# Nanobody mutations at an interface with a DNA repair methyltransferase

Target, methylated-DNA--[protein]-cysteine S-methyltransferase from Hyphomicrobiales (possibly a single domain): MLAAGETTNWCEFDTPMGRGRLGWSANGLTRLRLPERAAGSGDAGLDGSADSASGTQPSAPKNAPMAAPPPDAPAFVMDALAKLKRYFAGEREDFTGVPLDLSGVSQSRRTLYAALCRIGWGKTTTYGGLAGMLGAPGAAQAVGRAMGANPIPVIIPCHRVLAAGGRMGGFSAPGGVVTKQHLLALEGVEPEETRQMGFGF

Starting nanobody (VHH): QVQLQESGGGLVQAGGSLRLSCAASGFVFIILRMGWYRQAPGKEREFVAAIKHNRKPVYADSVKGRFTISRDNAKNTVYLQMNSLKPEDTAVYYCAAIELNFNNPKLYWGQGTQVTVSS

A model of the two together, with the target as the first chain:
């Protein structure tokens, strides 16, 4: 019996926020990690592990991210990396054709992620709107908590869900609300406060 | 914190063209919108054109069809191609940008560049 959702390989890719990491199995993408800090901070400080960049366990040989994809990376990995590069350059991209290995993810979470994926580039909904799409009106807080486990942010677009009134809300991926704002800005979505500034919009 | 540097202004005959550029530097997080205002002597500063990431630009009615704004998001640089210039386009042109610094958006202005259209 195959271990579902098991990441067997990692590689890095560039974003404007730093180096991201993409993980996969034979069956599809399993993980996407955005950089934890925007600029000027070392990533090692938060976990309190060893005092150098090499002092943490993330560099275990079996699971260590490679700076580039291996030469024999599956075609779907190379396709996903190309889409991510275009996306972070500001281009409109559709990730719905990228294979995801979610077989280890609960049915309720897979249902949530399917609903999220219907929210297109440059579009948003609210936690209440998403709860309504799932047949659970009034469960906005519970839906928000369930989204915190999203293993593949950006491709499963949890950043496109806002709090009521267009407020930013939370974001559990590395970088938190700052990263969410960056992703939304790449898609031409701005916080409500900028509408009060005029400036043609 | 954010510095906006305009270039490309000058003297041009009516009917002529100029291309302005403006580069943003010193921003901490992200530039949401970039654009242009202008101010003629004795008049209020007025909106000219603006563009945000991957969205259609917006123009003042007085410049539609004559001016074109474009943006290089990788360089945070905005351009204004001004064609069919008229004496009434004579003004100091100011670059403007909205930076989102965490949850605190702020509007910044450049020093301005003079455009003079002679009849």

The site lies mainly on the target's helix around residues 178–186 and the C-terminal stretch beyond it. Binder Phe29 and Ile30 rest against the helix, binder Arg33 forms a salt bridge with target Glu190, and binder Tyr37, Phe47, Ala50, Ala96 and Ile98 surround target Phe199. Numbering is sequential along each chain and follows no antibody scheme.

All structures and binding outcomes here come from computation, not experiment. Each mutant is built on and compared with the template, the best design at that point.

## CDR1 and CDR2 along the target helix

The Val28Pro/Ile31Ser mutant is a poorer predicted binder. Neither original residue contacts the target consistently, and the mutant cannot be placed reliably, so contacts do not explain the decline.

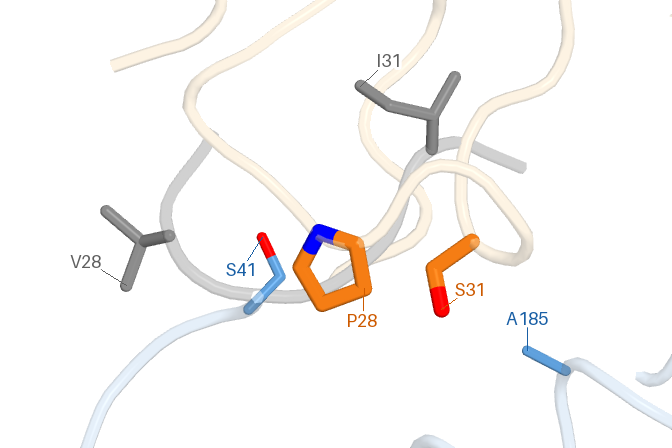
Val28Pro and Ile31Ser with target Ser41 and Ala185, the old binder overlaid on the new pose; close-ups show old side chains gray, new ones orange and target residues blue. The close-ups each come from a single predicted structure, whose polar contacts are dashed; a bond that most other predictions lack is treated as absent in the text.

Val28Pro/His53Val/Val58Gly is predicted to improve binding and becomes the template. Binder Pro28 gains contact with target Val178. Val53 retains target Ala185 but gives up the histidine's contacts with Gly90 and Leu186, while Gly58 only grazes target Phe201. The binder also shifts: its Phe29 leaves the helix, Ile31 takes over against target Gln181 and His182, and the Ile30 backbone hydrogen-bonds to that histidine. This reseating may underlie the gain, which cannot be assigned to one mutation.

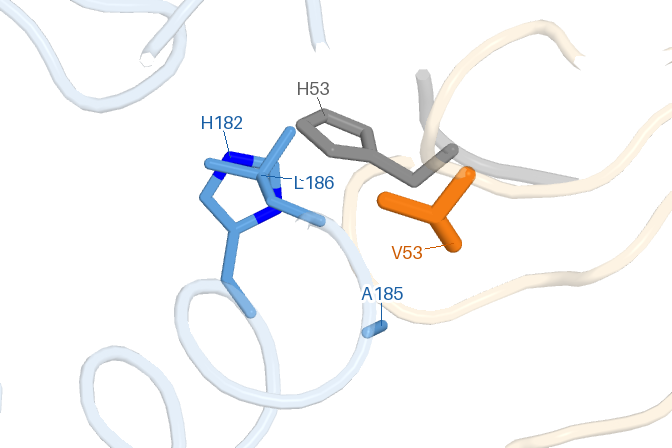
His53Val with target His182, Ala185 and Leu186, the old binder overlaid on the new pose.

Met34Phe/Asn54Glu/Gly58Phe is predicted to bind far more weakly, and its placement is uncertain. In the template, Asn54 lies against target Gly90 and Leu186. A charge there, or two added aromatic rings near the target's tail, may fit badly.

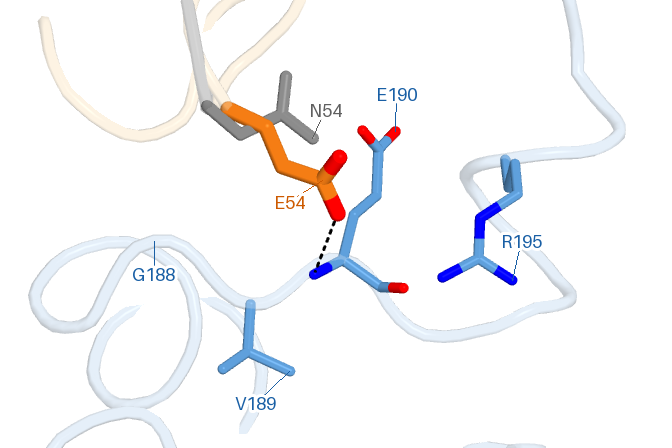
Asn54Glu with target Gly188, Val189, Glu190 and Arg195, the old binder overlaid on the new pose.

Ile31Ser/Lys56Arg is predicted to impair binding. Serine loses the isoleucine's packing against target Gln181 and His182, whereas arginine, like lysine, merely brushes target Phe201. Reduced coverage of the helix is the likelier cause, although neither mutation is tested alone.

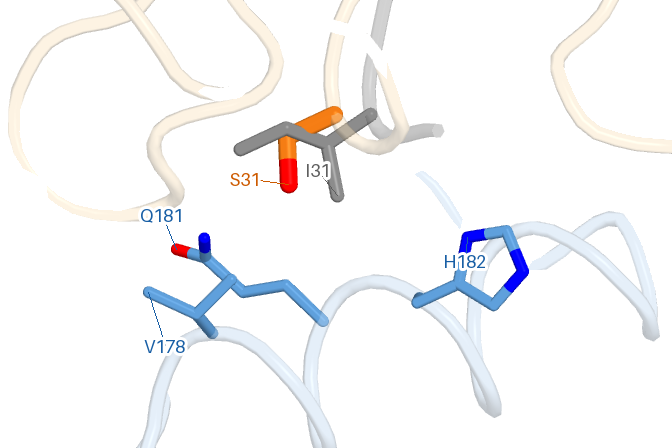
Ile31Ser with target Val178, Gln181 and His182.

Gly26Gln/Phe27Ile gives a better predicted binder, and both mutations are carried forward. Neither position holds a lasting target contact before or after. Elsewhere, binder Asn73 gains packing with target Pro16, and binder Leu107 loses it with target Phe199. The benefit is presumably indirect, perhaps through the shape of CDR1.

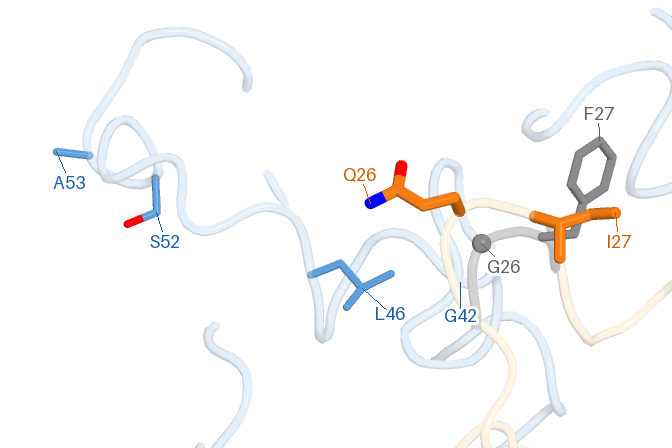
Gly26Gln and Phe27Ile with target Gly42, Leu46, Ser52 and Ala53.

## The CDRs around the target's C-terminal stretch

Lys52Trp/Glu99Tyr is a much poorer predicted binder, with no dependable bound model. The template's Lys52 lies against target Phe201, and its Glu99 hardly reaches target Thr194. Bulky rings may not fit where these flexible, charged chains do.

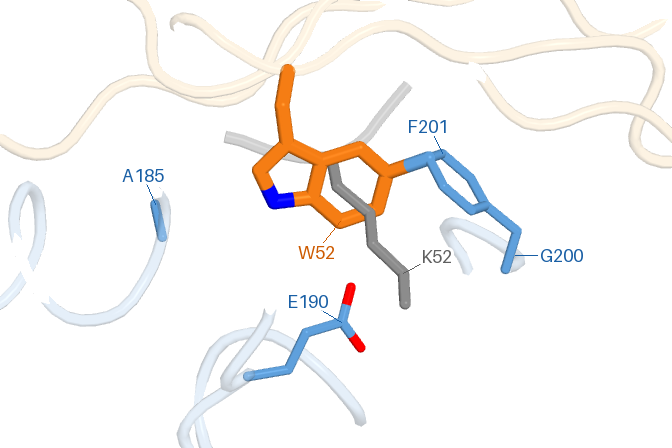
Lys52Trp with target Ala185, Glu190, Gly200 and Phe201.

Ile31Leu/Leu107Pro is predicted to impair binding severely, leaving the pose unresolved. Binder Ile31 normally covers target Val178, Gln181 and His182, while binder Leu107 is peripheral. Altered branching could disturb the helix contact, and proline could distort the base of CDR3.

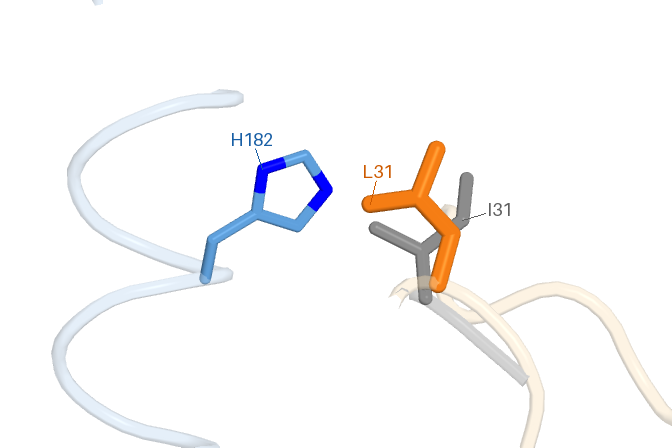
Ile31Leu with target His182, the old binder overlaid on the new pose.

With Gly58Arg/Asn101Leu, the nanobody is predicted to bind much more weakly. The original contacts are marginal: Gly58 with target Phe201, and Asn101 with target Gln181 and Pro191. Without a trustworthy mutant pose, they explain little.

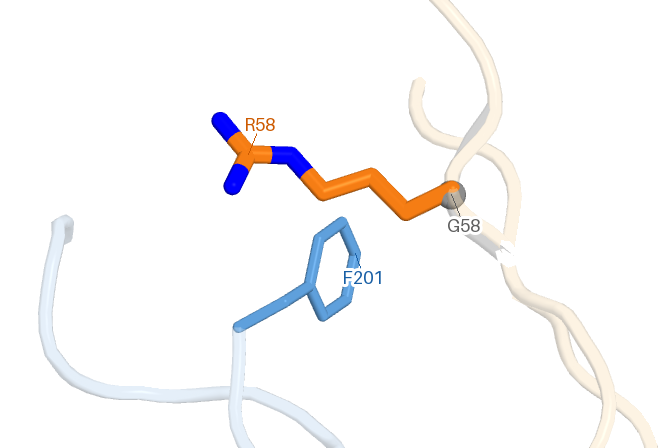
Gly58Arg with target Phe201, the old binder overlaid on the new pose.

Ile98Leu/Leu100Pro yields a far poorer predicted binder of uncertain orientation. In the template, Ile98 meets target Thr194 and Met197, and Leu100 meets target Glu190, Pro191 and Thr194. Reshaping one side chain while constraining the nearby backbone plausibly disrupts this nonpolar packing.

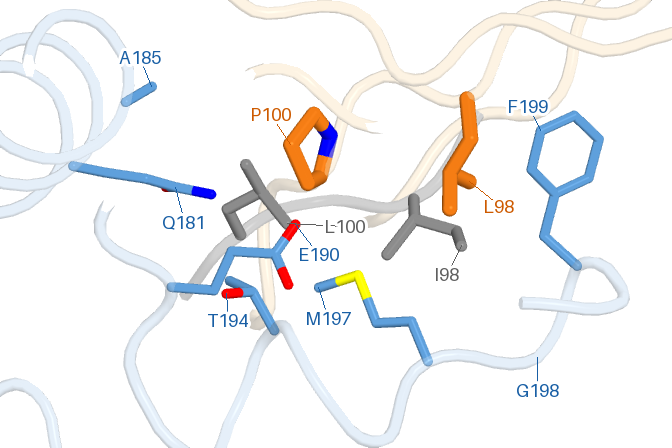
Ile98Leu and Leu100Pro with target residues including Glu190, Thr194, Met197 and Phe199.

Pro57Ala/Phe102Tyr leaves predicted binding about unchanged and is not retained. Binder position 57 stays at the fringe of target Phe201. Tyr102 keeps the ring's contacts with target Met168, Leu184, Glu190 and Pro191, and trades a hydrogen bond to target Gln181 for one to the target's Val189 backbone. The pocket appears to accept either ring.

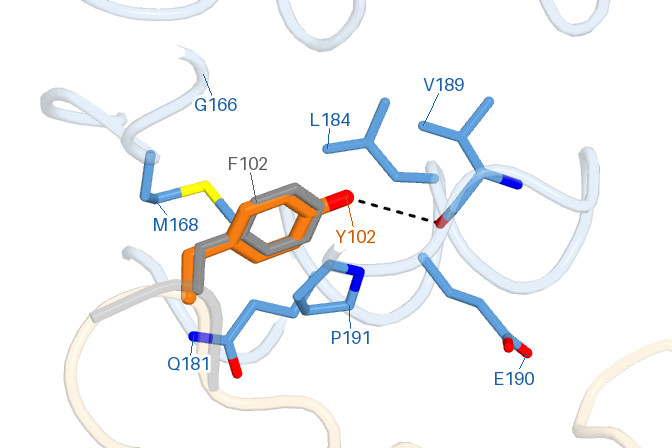
Phe102Tyr with target residues including Met168, Gln181, Leu184, Val189 and Pro191.

Ile27Met/Asn54Val/Phe102Leu is predicted to impair binding greatly, and no reliable complex emerges. Binder Ile27 has no stable target partner, so loss of the pocket-filling ring or of the polar side chain beside target Gly90 and Leu186 seems more relevant.

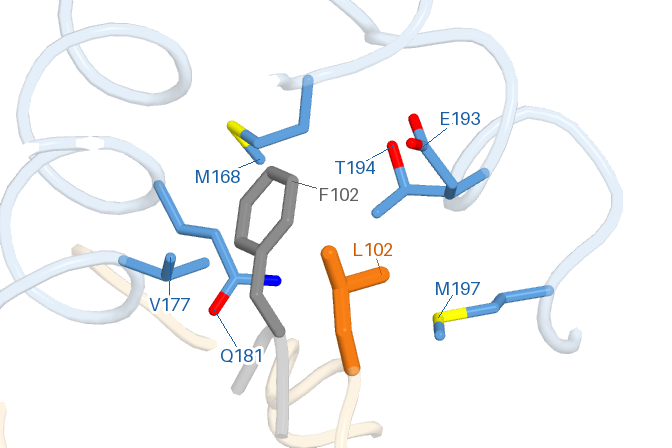
Phe102Leu with target residues including Met168, Gln181 and Glu193, the old binder overlaid on the new pose.

## The helix flanks and neighbouring loops

Ile27Trp/Ile30Leu is a far poorer predicted binder whose position cannot be established. The template's Ile30 bridges target Pro16 and Met17 to the helix at Val178 and His182. Leucine may fit this junction badly, or tryptophan may rearrange CDR1.

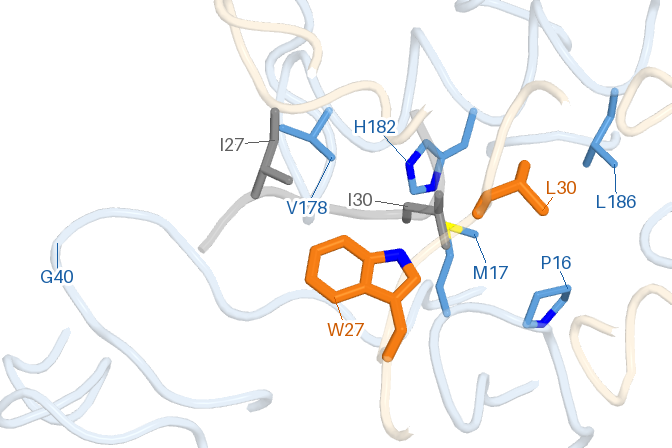
Ile27Trp and Ile30Leu with target residues including Pro16, Met17, Val178 and His182.

Much weaker binding is predicted for Arg33Leu/Glu99Leu/Pro105Leu, which has no well-defined pose. Leucine cannot reproduce Arg33's salt bridge to target Glu190 or its hydrogen bonds to target Thr194. Binder Pro105, which sits against target Glu193, Thr194 and Met197, is replaced too, as is the peripheral Glu99, so the arginine's share is unknown.

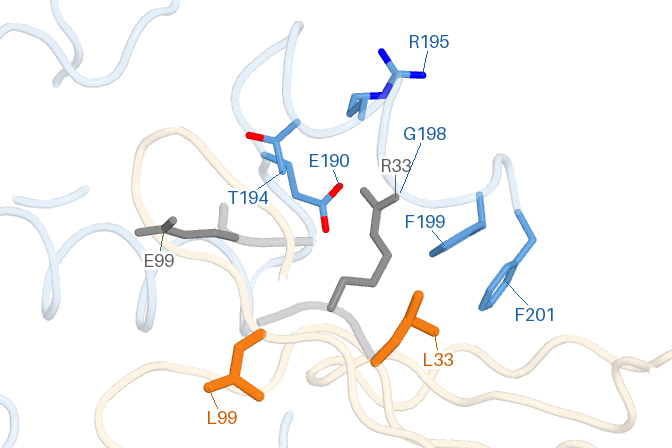
Arg33Leu and Glu99Leu with target residues including Glu190, Thr194 and Phe199.

Ile31Leu/Asn54Phe/Leu107Tyr is predicted to impair binding sharply. Its contacts cannot be read with confidence, but it alters the binder's packing against the helix at position 31 and puts a large ring where asparagine adjoins target Gly90 and Leu186, possibly crowding that edge.

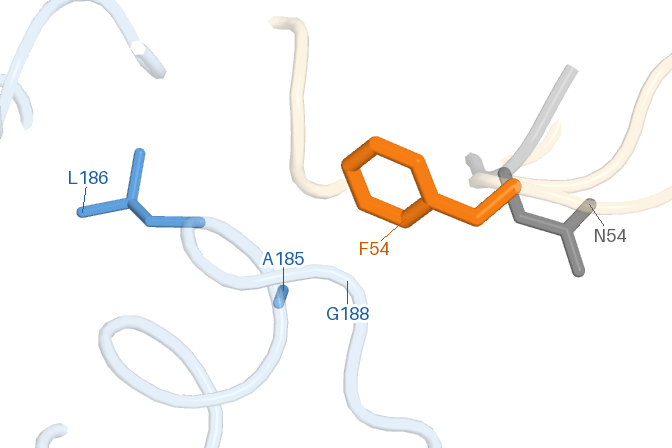
Asn54Phe with target Ala185, Leu186 and Gly188, the old binder overlaid on the new pose.

Pro28Leu/Asn103Gln is predicted to bind far more weakly. Binder residue 28 leaves target Val178 and only skims target Gly40 and Ser41, while binder residue 103 remains loosely engaged. The pose moves, separating binder Ile30 from target Pro16, Met17 and Val178. New contacts, including a salt bridge from binder Arg55 to target Glu91, do not compensate. Proline may therefore help hold CDR1 in place.

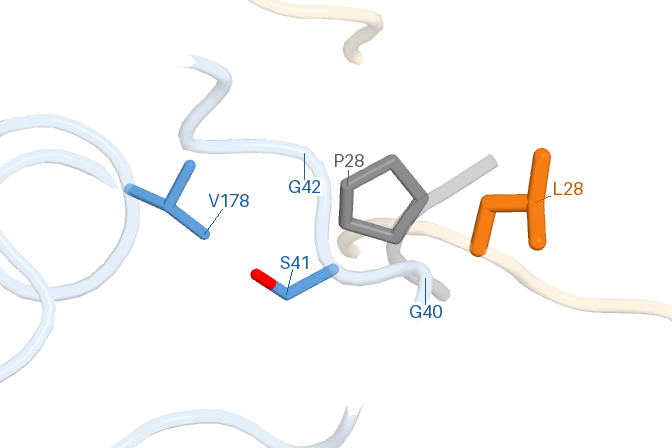
Pro28Leu with target Gly40, Ser41, Gly42 and Val178.

The single mutant Asn103Asp is predicted to bind more tightly and becomes the template. Where asparagine only brushes target Arg167 and Met168, aspartate hydrogen-bonds to the Met168 backbone, although binder Phe102 loses its backbone bond to target Gln181. A carboxylate is a strong acceptor for a backbone NH, and the nearby arginine may also favor its charge.

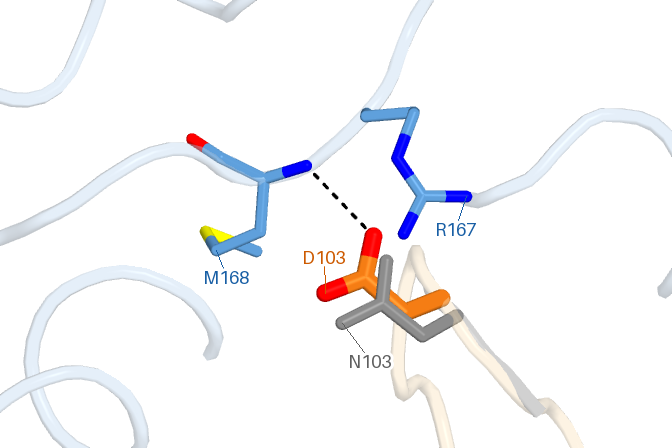
Asn103Asp with target Arg167 and Met168.

Val53Ile/Gly58Asp/Asn101Phe is a much poorer predicted binder and lacks a credible pose. Binder Val53 rests against target Ala185 and Leu186, while the other two positions scarcely reach the target. All three residues grow, so crowding is possible, but the cause is unresolved.

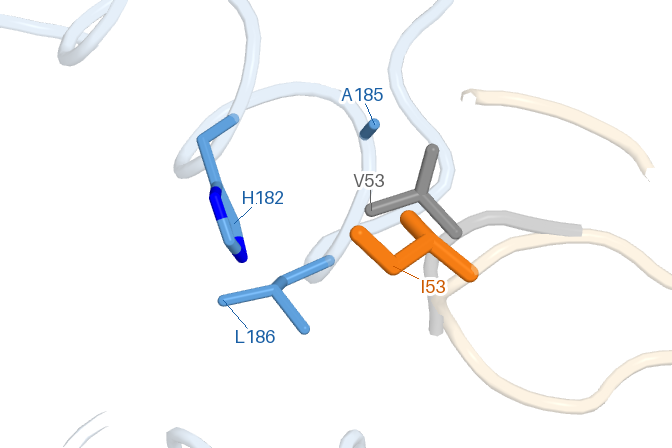
Val53Ile with target His182, Ala185 and Leu186.

## The whole interface

The best design carries Gly26Gln, Phe27Ile, Val28Pro, His53Val, Val58Gly and Asn103Asp. It is a far better predicted binder than the starting nanobody, and its interface is modelled with moderate confidence.

Final sequence: QVQLQESGGGLVQAGGSLRLSCAASQIPFIILRMGWYRQAPGKEREFVAAIKVNRKPGYADSVKGRFTISRDNAKNTVYLQMNSLKPEDTAVYYCAAIELNFDNPKLYWGQGTQVTVSS

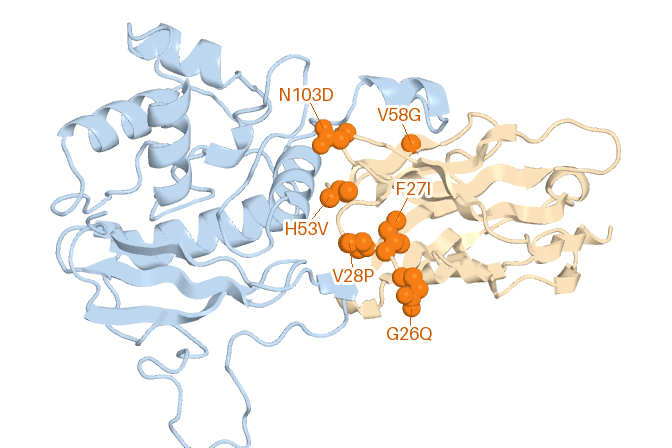
The final complex, with the target pale blue, the binder pale orange and side chains that differ from the start as orange spheres.

The predictions favor covering the target helix with compact nonpolar binder residues: Pro28, Ile30, Ile31 and Val53, with Asn54 at the edge. They favor keeping binder Arg33 paired with target Glu190, and binder Tyr37, Phe47, Ala50, Lys52 and Ala96 around target Phe199 and Phe201. In CDR3, the preferred pattern is Ile98, Leu100 and Pro105 along target residues 190–197, phenylalanine or tyrosine at 102, and aspartate at 103 for the target's Met168 backbone.

The predictions disfavor combinations that enlarge binder positions 52, 54 or 58, put proline at 100 or 107, remove Arg33, or replace Pro28, Ile30 or Ile31, even with leucine. These cautions rest on mutants with several changes; only Asn103Asp is assessed alone.